# Antibody side chains at the surface of a UPF0147 family protein

A lone histidine sits on a helix of our target, a UPF0147 family protein from Methanobrevibacter sp. Around it, nonpolar and polar side chains from helices and nearby loops make up the site that an antibody Fv addresses. All the structures and binding effects that follow come from calculation, and none from experiment.

Target sequence: MSSQIDEVCEILDYIADNNTVPRNIREAAGDSSNLLKDEEQDQSIKISTVLGKLDEISNDPNIPVHARTLIWEVLSKLESI

Starting antibody: VH: QVQLQQSDAELVKPGASVKISCKASGYTFTSNFMHWVKQKPEQGLEWIGYIDLEDGDTKYNEKFKGKATLTADKSSSTAYMQLNSLTSEDSAVYFCKMLTEEYWGQGTTLTVSS VL: DIVMTQSQKFMSTSLGNRVSVTCKASQNIMLVLAWFQQKPGQSPKTLIYSASYRFSGVPDRFTGSGSGTDFTLTINNVQSEDLAEYFCQQLYSTSLTFGGGTKLEIK

The two are predicted to dock like this:
């Protein structure tokens, strides 16, 4: 598991536990982190799935600006893998 | 555009209670949190607590437990803060705030006068 | 609670100058910090979110920088309308906390 995946999961776990972020966005972040940690699945499939989900929630009209910025950071890190 | 309209200024006696309202418009009320903040000129800004507008769950700054009670009414898109057992230390401007667009209500001035 | 410290309570400057307002968090808050402007008798207005992103309609002479524990709001080419108090706020935890504020005077 790359150090970039560890960094991404740290950010996603923070979002998932932050009650200043709406529930649907917290759930998406948590699910994405759990998927990236799942060693039973192919890494390119996990990353592709997470990229799609996070791109979707980054466009959610209820997303707070601080969460959107963190998700943009995650998307950028994942795309460099 | 989100707008947060708070109730008018209050002048009350020590020992009374007051209920301040914050009506949200131009936004989906139930997908967010309403935060409340106290401001005194000498003490700056203090976070009181929040209410989850979806399910009514609340969290309070320990300093304000027993002082403040947060509620919300989905049908009117209005959040409420009740302040109990008022003293002169409760005289302040009170703001409601949502985090989605970082907007503040206009503030409600509370004056507790003996 | 995460303590937010603004070490300068007052700052004085002249029109056209550059000033920097600092804010220090008691723990790593990543980039999850906002800056507000408050003029006398008004509610706070957001200037910067996520440490460095200007809120809509905020002049580009306002810039934010920093991450982790040390953050700076810089005002370039100070204008008369910048007479205000400036606060930082962390959004990292659900128990929001604010800096004590920095009052900017313009000579």
């Amino acid at each position: 598991m790359s150090s970039q995946i560890d960094e991404v999961c740290e950010i996603l776990d923070y979002i998932a536990d932050n009650n200043t972020v709406p529930r649907n966005i917290r759930e998406a972040a948590g699910d994405s982190s759990n998927l990236l940690k799942d060693e039973e699945q192919d890494q390119s499939i996990k990353i592709s799935t997470v990229l799609g989900k996070l791109d979707e929630i980054s466009n959610d009209p209820n997303i707070p600006v601080h969460a959107r910025t963190l998700i943009w950071e995650v998307l950028s890190k994942l795309e460099s893998i | 555009q989100v707008q947060l309209q708070q109730s008018d200024a209050e002048l009350v006696k020590p020992g009374a209670s007051v209920k301040i309202s914050c009506k949200a418009s131009g936004y989906t009320f139930t997908s967010n949190f309403m935060h409340w903040v106290k401001q005194k000129p000498e003490q700056g800004l203090e976070w009181i607590g929040y209410i989850d507008l979806e399910d009514g769950d609340t969290k309070y700054n320990e300093k304000f437990k027993g002082k403040a009670t947060l509620t919300a009414d989905k049908s009117s898109s209005t959040a409420y803060m009740q302040l109990n057992s008022l003293t002169s230390e409760d005289s302040a401007v009170y703001f409601c705030k949502m985090l989605t667009e970082e907007y503040w209500g206009q503030g409600t001035t509370l004056t507790v006068s003996s | 609670d995460i303590v937010m410290t603004q070490s300068q309570k007052f700052m004085s400057t002249s029109l056209g100058n550059r000033v920097s307002v600092t804010c220090k968090a008691s723990q790593n808050i990543m980039l999850v910090l906002a800056w507000f402007q408050q003029k006398p008798g008004q509610s706070p207005k957001t200037l910067i979110y996520s440490a460095s992103y200007r809120f809509s309609g905020v002049p580009d002479r306002f810039t934010g920088s920093g991450s982790g524990t040390d953050f700076t709001l810089t005002i370039n080419n100070v204008q008369s309308e910048d007479l205000a108090e400036y606060f930082c706020q962390q959004l990292y935890s659900t128990s929001l906390t604010f800096g004590g504020g920095t009052k900017l005077e313009i000579k």

Numbering runs sequentially along each chain rather than following an antibody scheme. Antibody residues are marked VH or VL, and all others belong to the target.

At the start, VL covers the helical part of the site, including Tyr14, Val65, His66, Thr69, Leu70 and Trp72. VH mainly meets the loops around Asn19 and Asn62 and forms salt bridges with Arg23. Each design is made from, and compared with, the best one so far, which we call the template.

## VH tyrosine 50 to histidine

Swapping VH tyrosine 50 to histidine leaves predicted binding about the same. In CDR-H2, the tyrosine only grazes Asn19, whereas the smaller ring rests against it. Meanwhile VH Ser31 loses its packing with Asn62, and VL Met30 with Tyr14, so gains and losses may cancel. The template stays.

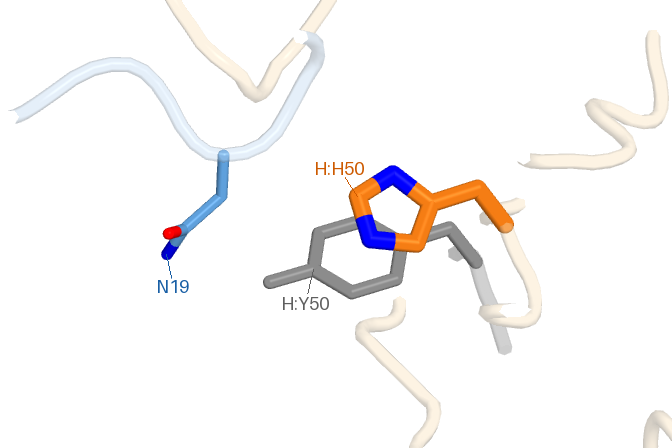
VH tyrosine 50 to histidine beside Asn19, with the old side chain gray, the new one orange and the target's residues blue. These views use one predicted model apiece and draw its polar contacts as dashes; the discussion ignores those that don't recur across predictions.

## VL methionine 30 to isoleucine

With VL methionine 30 changed to isoleucine, the antibody is predicted to bind worse. This CDR-L1 methionine lies against Tyr14 and Leu70, but isoleucine only skims Leu70. Both are hydrophobic, so the likely difference is reach: isoleucine is shorter and branches near the backbone. A new contact between VL Thr94 and Asn18 does not compensate, and methionine stays.

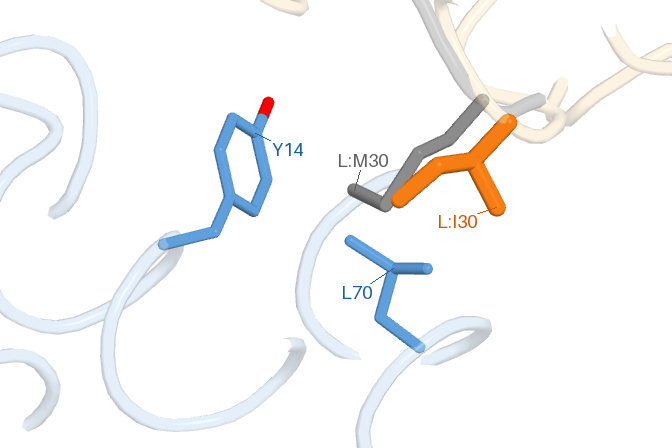
VL methionine 30 to isoleucine, with the target's Tyr14 and Leu70.

## VL serine 50 to asparagine

Predicted binding is far weaker when VL serine 50 becomes asparagine. The CDR-L2 serine fits against Thr69 and hydrogen bonds to it. The variant has no reliable modelled placement, so its contacts are unknown. Asparagine can also hydrogen bond, but its larger amide may not fit here. We keep serine.

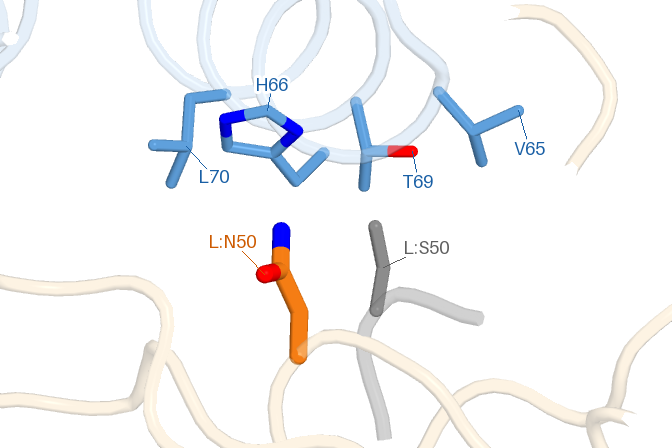
VL serine 50 to asparagine, with the target's Val65, His66, Thr69 and Leu70.

## VH leucine 99 to histidine

Changing VH leucine 99 to histidine gives what is expected to be a stronger binder. From CDR-H3, leucine makes only glancing contact with Thr20 and Pro64. Histidine packs against both and hydrogen bonds to Thr20. A flat ring with polar nitrogens plausibly suits a spot that pairs a hydroxyl with a nonpolar proline. This design becomes the template.

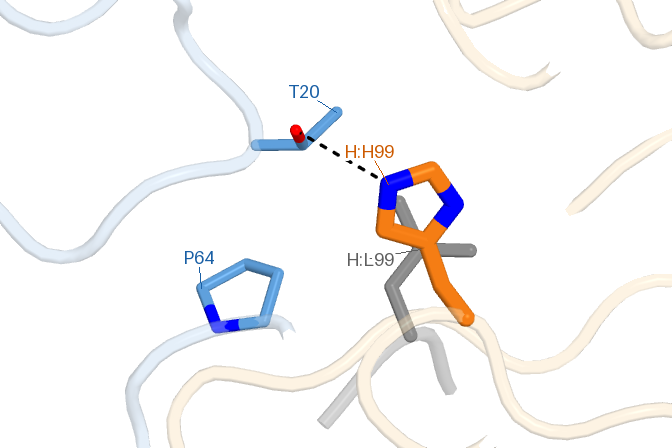
VH leucine 99 to histidine, with the target's Thr20 and Pro64.

## VL tyrosine 49 to arginine

The swap of VL tyrosine 49 to arginine is predicted to bind much worse. Although it is a framework residue, the tyrosine touches the target, covering Val65. The arginine variant cannot be positioned with confidence. A flexible, charged side chain is probably a poor substitute for an aromatic ring over a valine, and the swap is dropped.

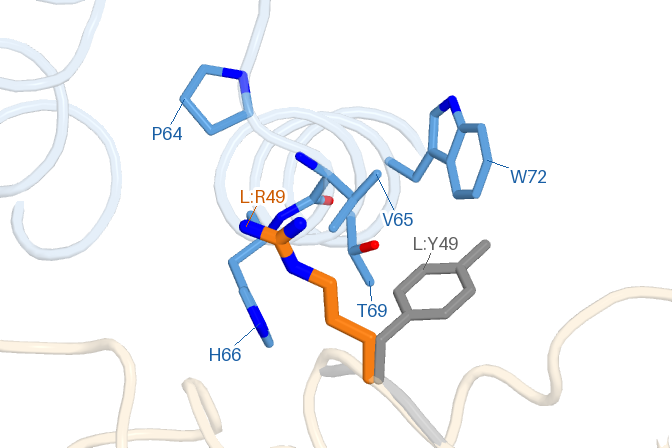
VL tyrosine 49 to arginine, laid onto the earlier design's pose, with the target's Pro64, Val65, His66, Thr69 and Trp72.

## VL leucine 91 to tyrosine

Turning VL leucine 91 to tyrosine makes predicted binding far weaker. Leucine, in CDR-L3, sits against His66, and with tyrosine no dependable arrangement of the complex emerges. The longer, rigid side chain may be hard to accommodate in these surroundings. The template keeps leucine.

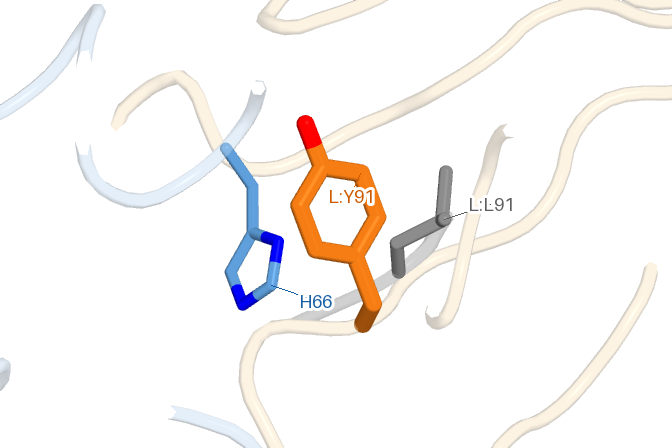
VL leucine 91 to tyrosine beside the target's His66.

## VH histidine 99 to aspartate

After swapping VH histidine 99 to aspartate, we have what is expected to be a weaker binder. The packing on Thr20 and Pro64 and the hydrogen bond to Thr20 give way to faint contact with those residues and Val65. VH Thr100 also leaves Pro64. Since leucine and aspartate both fall short, the ring's combination of shape and polarity seems to matter. Histidine remains.

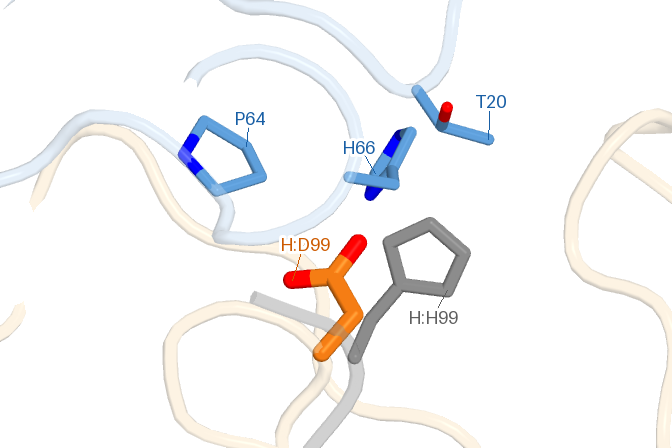
VH histidine 99 to aspartate, with the target's Thr20, Pro64 and His66.

## VL tyrosine 53 to phenylalanine

Predicted binding is essentially unchanged by VL tyrosine 53 to phenylalanine. Either ring in this CDR-L2 position lies on Thr69 and Trp72, suggesting that the hydroxyl adds little. Elsewhere, VL Met30 gains Leu70, VH His99 loses its Thr20 hydrogen bond and Pro64 packing, and VL Ser50 loses a backbone hydrogen bond to His66. The template is retained.

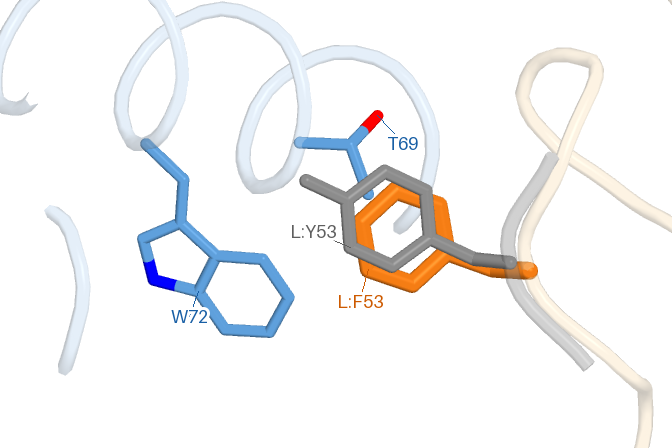
VL tyrosine 53 to phenylalanine, with the target's Thr69 and Trp72.

## VL serine 50 to valine

Replacing VL serine 50 with valine is expected to give a much weaker binder. In the current template, serine hydrogen bonds to both His66 and Thr69. Valine has no hydroxyl and adds bulk, and its complex is too uncertain to read. Taken with asparagine, this points to a tight space that suits a small polar side chain. Serine stays.

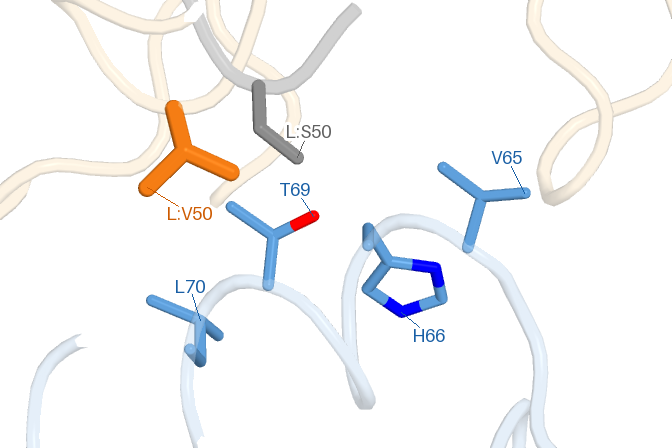
VL serine 50 to valine, with the target's Val65, His66, Thr69 and Leu70.

## VL tyrosine 92 to threonine

With VL tyrosine 92 swapped to threonine, the antibody is predicted to bind far worse. This CDR-L3 residue packs against Tyr14 and makes a backbone hydrogen bond to it. The variant yields no trustworthy placement. Threonine offers the same backbone atoms, so the loss of the broad ring is a likely cause. Tyrosine is kept.

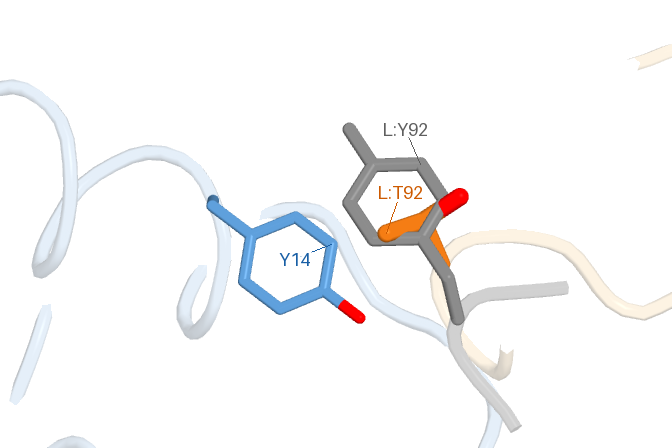
VL tyrosine 92 to threonine beside the target's Tyr14.

## VL tyrosine 53 to tryptophan and VL tyrosine 92 to lysine

Combining VL tyrosine 53 to tryptophan with VL tyrosine 92 to lysine makes predicted binding weaker. Tryptophan still covers Thr69 and Trp72, and lysine still reaches Tyr14, but without the backbone hydrogen bond.

The antibody shifts on the target. VH Asp52 pairs with Arg23 and VH Glu101 meets Val65 and His66, while hydrogen bonds from VH His99 to Thr20, and from VH Glu102 and the VL Ser50 backbone to His66, disappear. We cannot assign the loss to either swap alone, and neither is kept.

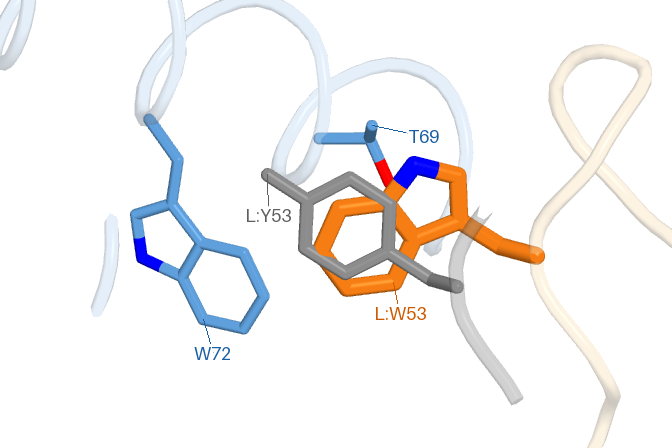
VL tyrosine 53 to tryptophan, with the target's Thr69 and Trp72.

## VL tyrosine 92 to arginine

The design with VL tyrosine 92 to arginine is predicted to bind worse. Like lysine, arginine touches Tyr14 but lacks the backbone hydrogen bond, and the antibody again shifts. VH His99 moves from Thr20 to Asn62, VH Thr100 leaves Pro64, and VH Asp52 gains a salt bridge with Arg23. A long chain can apparently supply some packing, while the ring may hold the loop in register. The template stands.

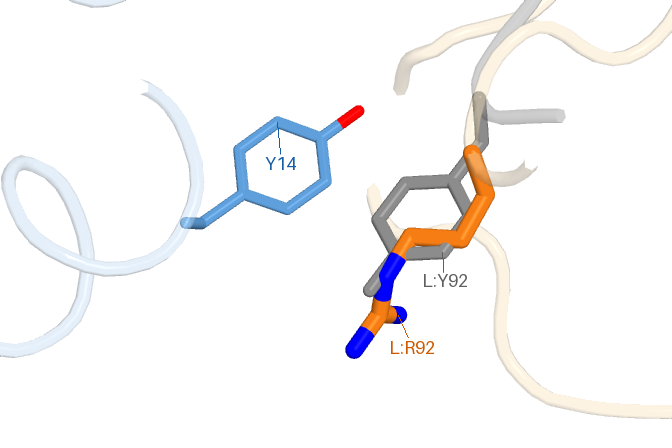
VL tyrosine 92 to arginine beside the target's Tyr14.

## VH threonine 100 to aspartate

Predicted binding is stronger with VH threonine 100 changed to aspartate. This CDR-H3 threonine touches Pro64 and shares a backbone-to-backbone hydrogen bond with Val65. Aspartate packs along Pro64, Val65 and His66 and hydrogen bonds to the backbone of the latter two.

Those residues begin a helix, where exposed backbone NH groups welcome a carboxylate, so aspartate probably acts as a helix cap. VL Met30 also gains Leu70. The design becomes the template even though VH His99 loses its Thr20 hydrogen bond and Pro64 packing, and VL Thr94 leaves Thr20.

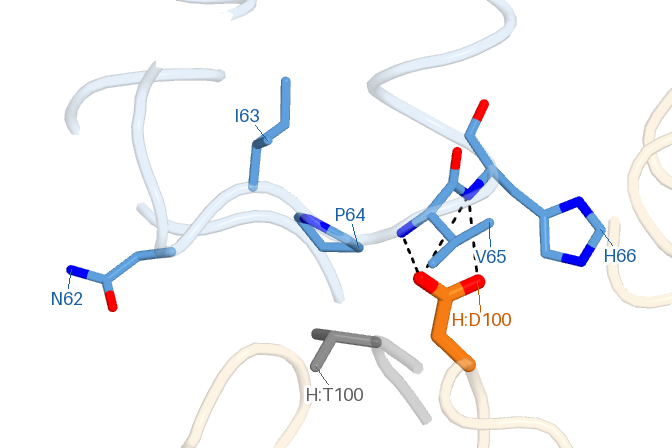
VH threonine 100 to aspartate, with the target's Asn62, Ile63, Pro64, Val65 and His66.

## VL leucine 91 to tyrosine, with VH Asp100 present

On this template, VL leucine 91 to tyrosine is expected to be a weaker binder. Tyrosine packs against His66 as leucine does, but VL Val32 loses its contact with His66, VL Ser50 a hydrogen bond to it, and VL Met30 its contact with Leu70. The larger ring may unsettle its neighbors. Leucine stays.

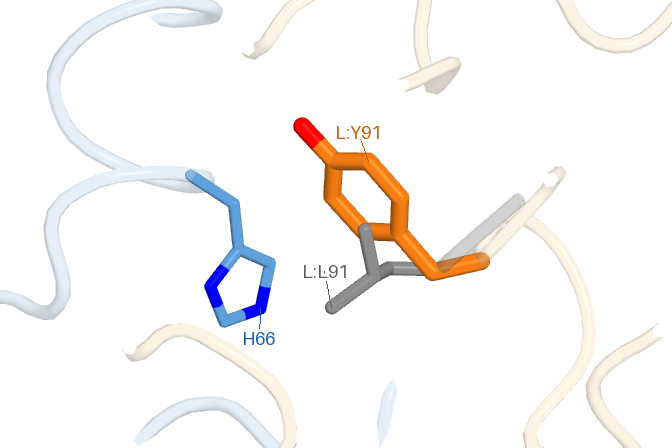
VL leucine 91 to tyrosine in the VH Asp100 template, beside the target's His66.

## VH glutamate 101 to proline and VH glutamate 102 to leucine

Together, VH glutamate 101 to proline and VH glutamate 102 to leucine are predicted to bind better. Neither CDR-H3 glutamate has a consistent target contact in the template. Nor does proline, and leucine just brushes Val65 and His66. VH His99 regains its Thr20 hydrogen bond and VL Leu31 gains Thr69, while VL Ser50 loses a hydrogen bond to His66.

Direct contacts explain little here. Proline may stiffen the loop, or removing negative charges may help against an acidic target, but the swaps are not separated. Both enter the template.

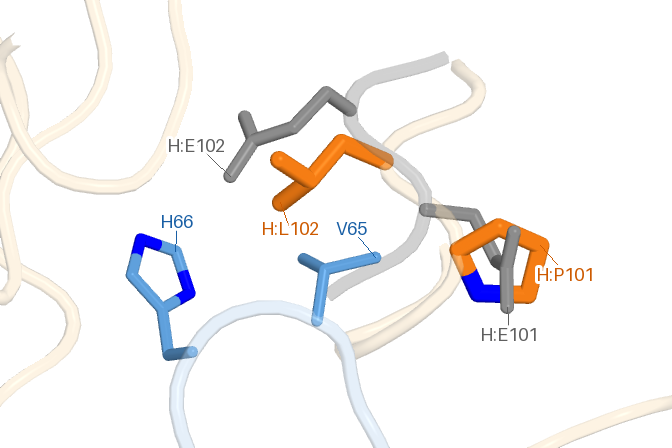
VH glutamate 101 to proline and VH glutamate 102 to leucine, with the target's Val65 and His66.

## VH serine 31 to asparagine and VL leucine 91 to tyrosine

Predicted binding is weaker when VH serine 31 to asparagine accompanies VL leucine 91 to tyrosine. In CDR-H1, asparagine only skims Thr20, as serine does, and tyrosine keeps the His66 contact. Packing appears between VH His99 and His66, VH Leu102 and Val65, and VL Tyr49 and Thr69. Lost are the VH His99 hydrogen bond to Thr20, VH Asp100 packing on Pro64 and VL Met30 packing on Leu70. This design alone cannot apportion the effect, and both swaps are dropped.

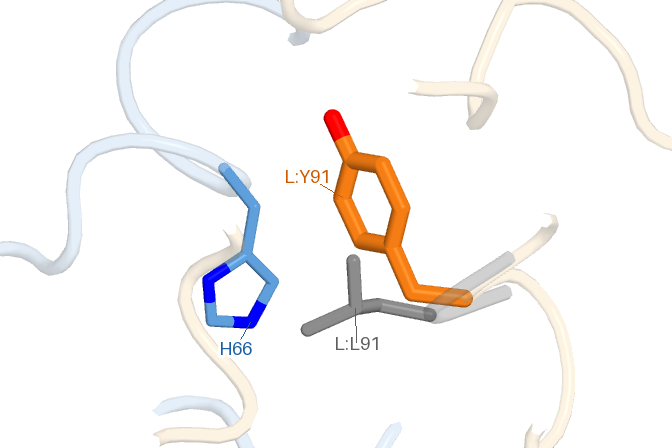
VL leucine 91 to tyrosine, from the design with VH Asn31, beside the target's His66.

## VH serine 31 to asparagine

By itself, VH serine 31 to asparagine is predicted to bind worse. Asparagine now packs against Pro22, and VH Asp100 gains a hydrogen bond to the His66 backbone. Across the interface, however, VL Met30 leaves Leu70, VL Leu31 leaves Thr69, and VL Val32 trades His66 for Leu70. A local gain may be disturbing the fit of CDR-L1, so serine stays.

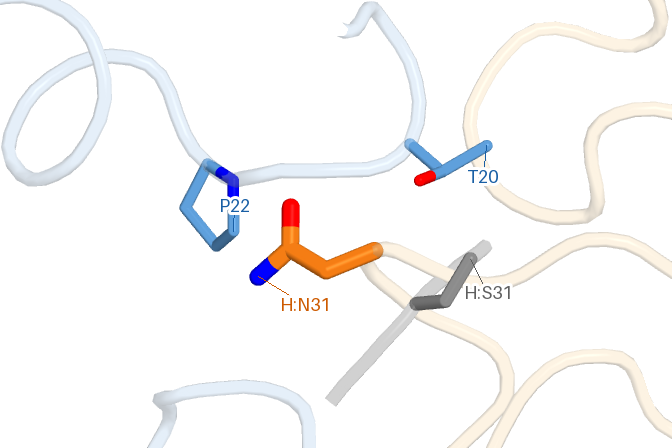
VH serine 31 to asparagine, with the target's Thr20 and Pro22.

## VL leucine 31 to isoleucine and VL leucine 91 to tyrosine

Pairing VL leucine 31 to isoleucine with VL leucine 91 to tyrosine leaves predicted binding about level. In CDR-L1, isoleucine keeps Leu70 and exchanges Thr69 for Glu73, while tyrosine stays on His66. VL Tyr53 gains a hydrogen bond to Glu73 and VH Leu102 packs on Val65, but the same contacts with Thr20, Pro64 and Leu70 are lost as when this tyrosine accompanies VH Asn31. Isoleucine may offset a cost of tyrosine, though it is never tried alone. The template is unchanged.

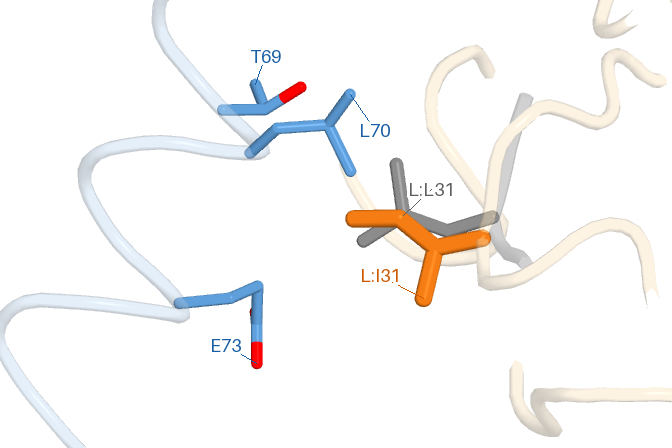
VL leucine 31 to isoleucine, with the target's Thr69, Leu70 and Glu73.

## The resulting antibody

The best design carries VH leucine 99 to histidine, threonine 100 to aspartate, glutamate 101 to proline and glutamate 102 to leucine, all in CDR-H3. It is expected to be a much stronger binder than the start, and its modelled interface is moderately confident.

Final antibody: VH: QVQLQQSDAELVKPGASVKISCKASGYTFTSNFMHWVKQKPEQGLEWIGYIDLEDGDTKYNEKFKGKATLTADKSSSTAYMQLNSLTSEDSAVYFCKMHDPLYWGQGTTLTVSS VL: DIVMTQSQKFMSTSLGNRVSVTCKASQNIMLVLAWFQQKPGQSPKTLIYSASYRFSGVPDRFTGSGSGTDFTLTINNVQSEDLAEYFCQQLYSTSLTFGGGTKLEIK

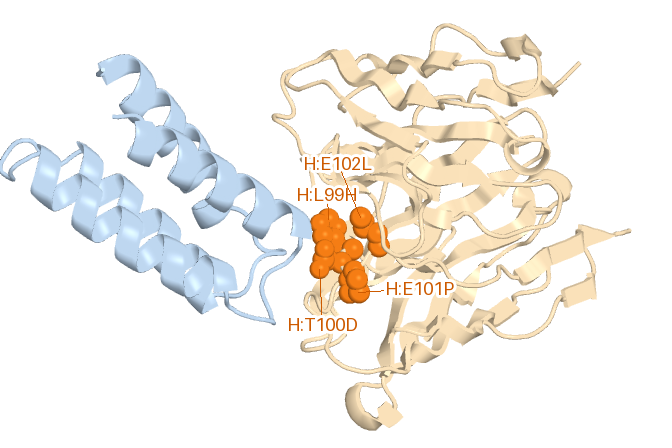
The whole final complex, with the target pale blue, the antibody pale orange and side chains that differ from the start as orange spheres.

## What this target wants

On the helices, the predictions favor the starting VL side chains: aromatic rings at VL 92 against Tyr14 and VL 49 over Val65, a long, flexible methionine at VL 30 reaching Tyr14 and Leu70, and a small serine at VL 50 beside His66 and Thr69. VL 53 accepts tyrosine or phenylalanine over Thr69 and Trp72. Leucine is the safer choice at VL 91, where tyrosine at best breaks even in combination.

In CDR-H3, they favor histidine at VH 99 next to Thr20, aspartate at VH 100 facing the backbone where the Val65 helix begins, and proline with leucine, as a pair, at VH 101 and 102.

They argue against enlarging VL Ser50 or VH Ser31, shortening VL Met30, and exchanging the rings at VL 49 and 92 for charged or small side chains. Negative charge needs exact placement: aspartate strengthens predicted binding at VH 100 but weakens it at VH 99.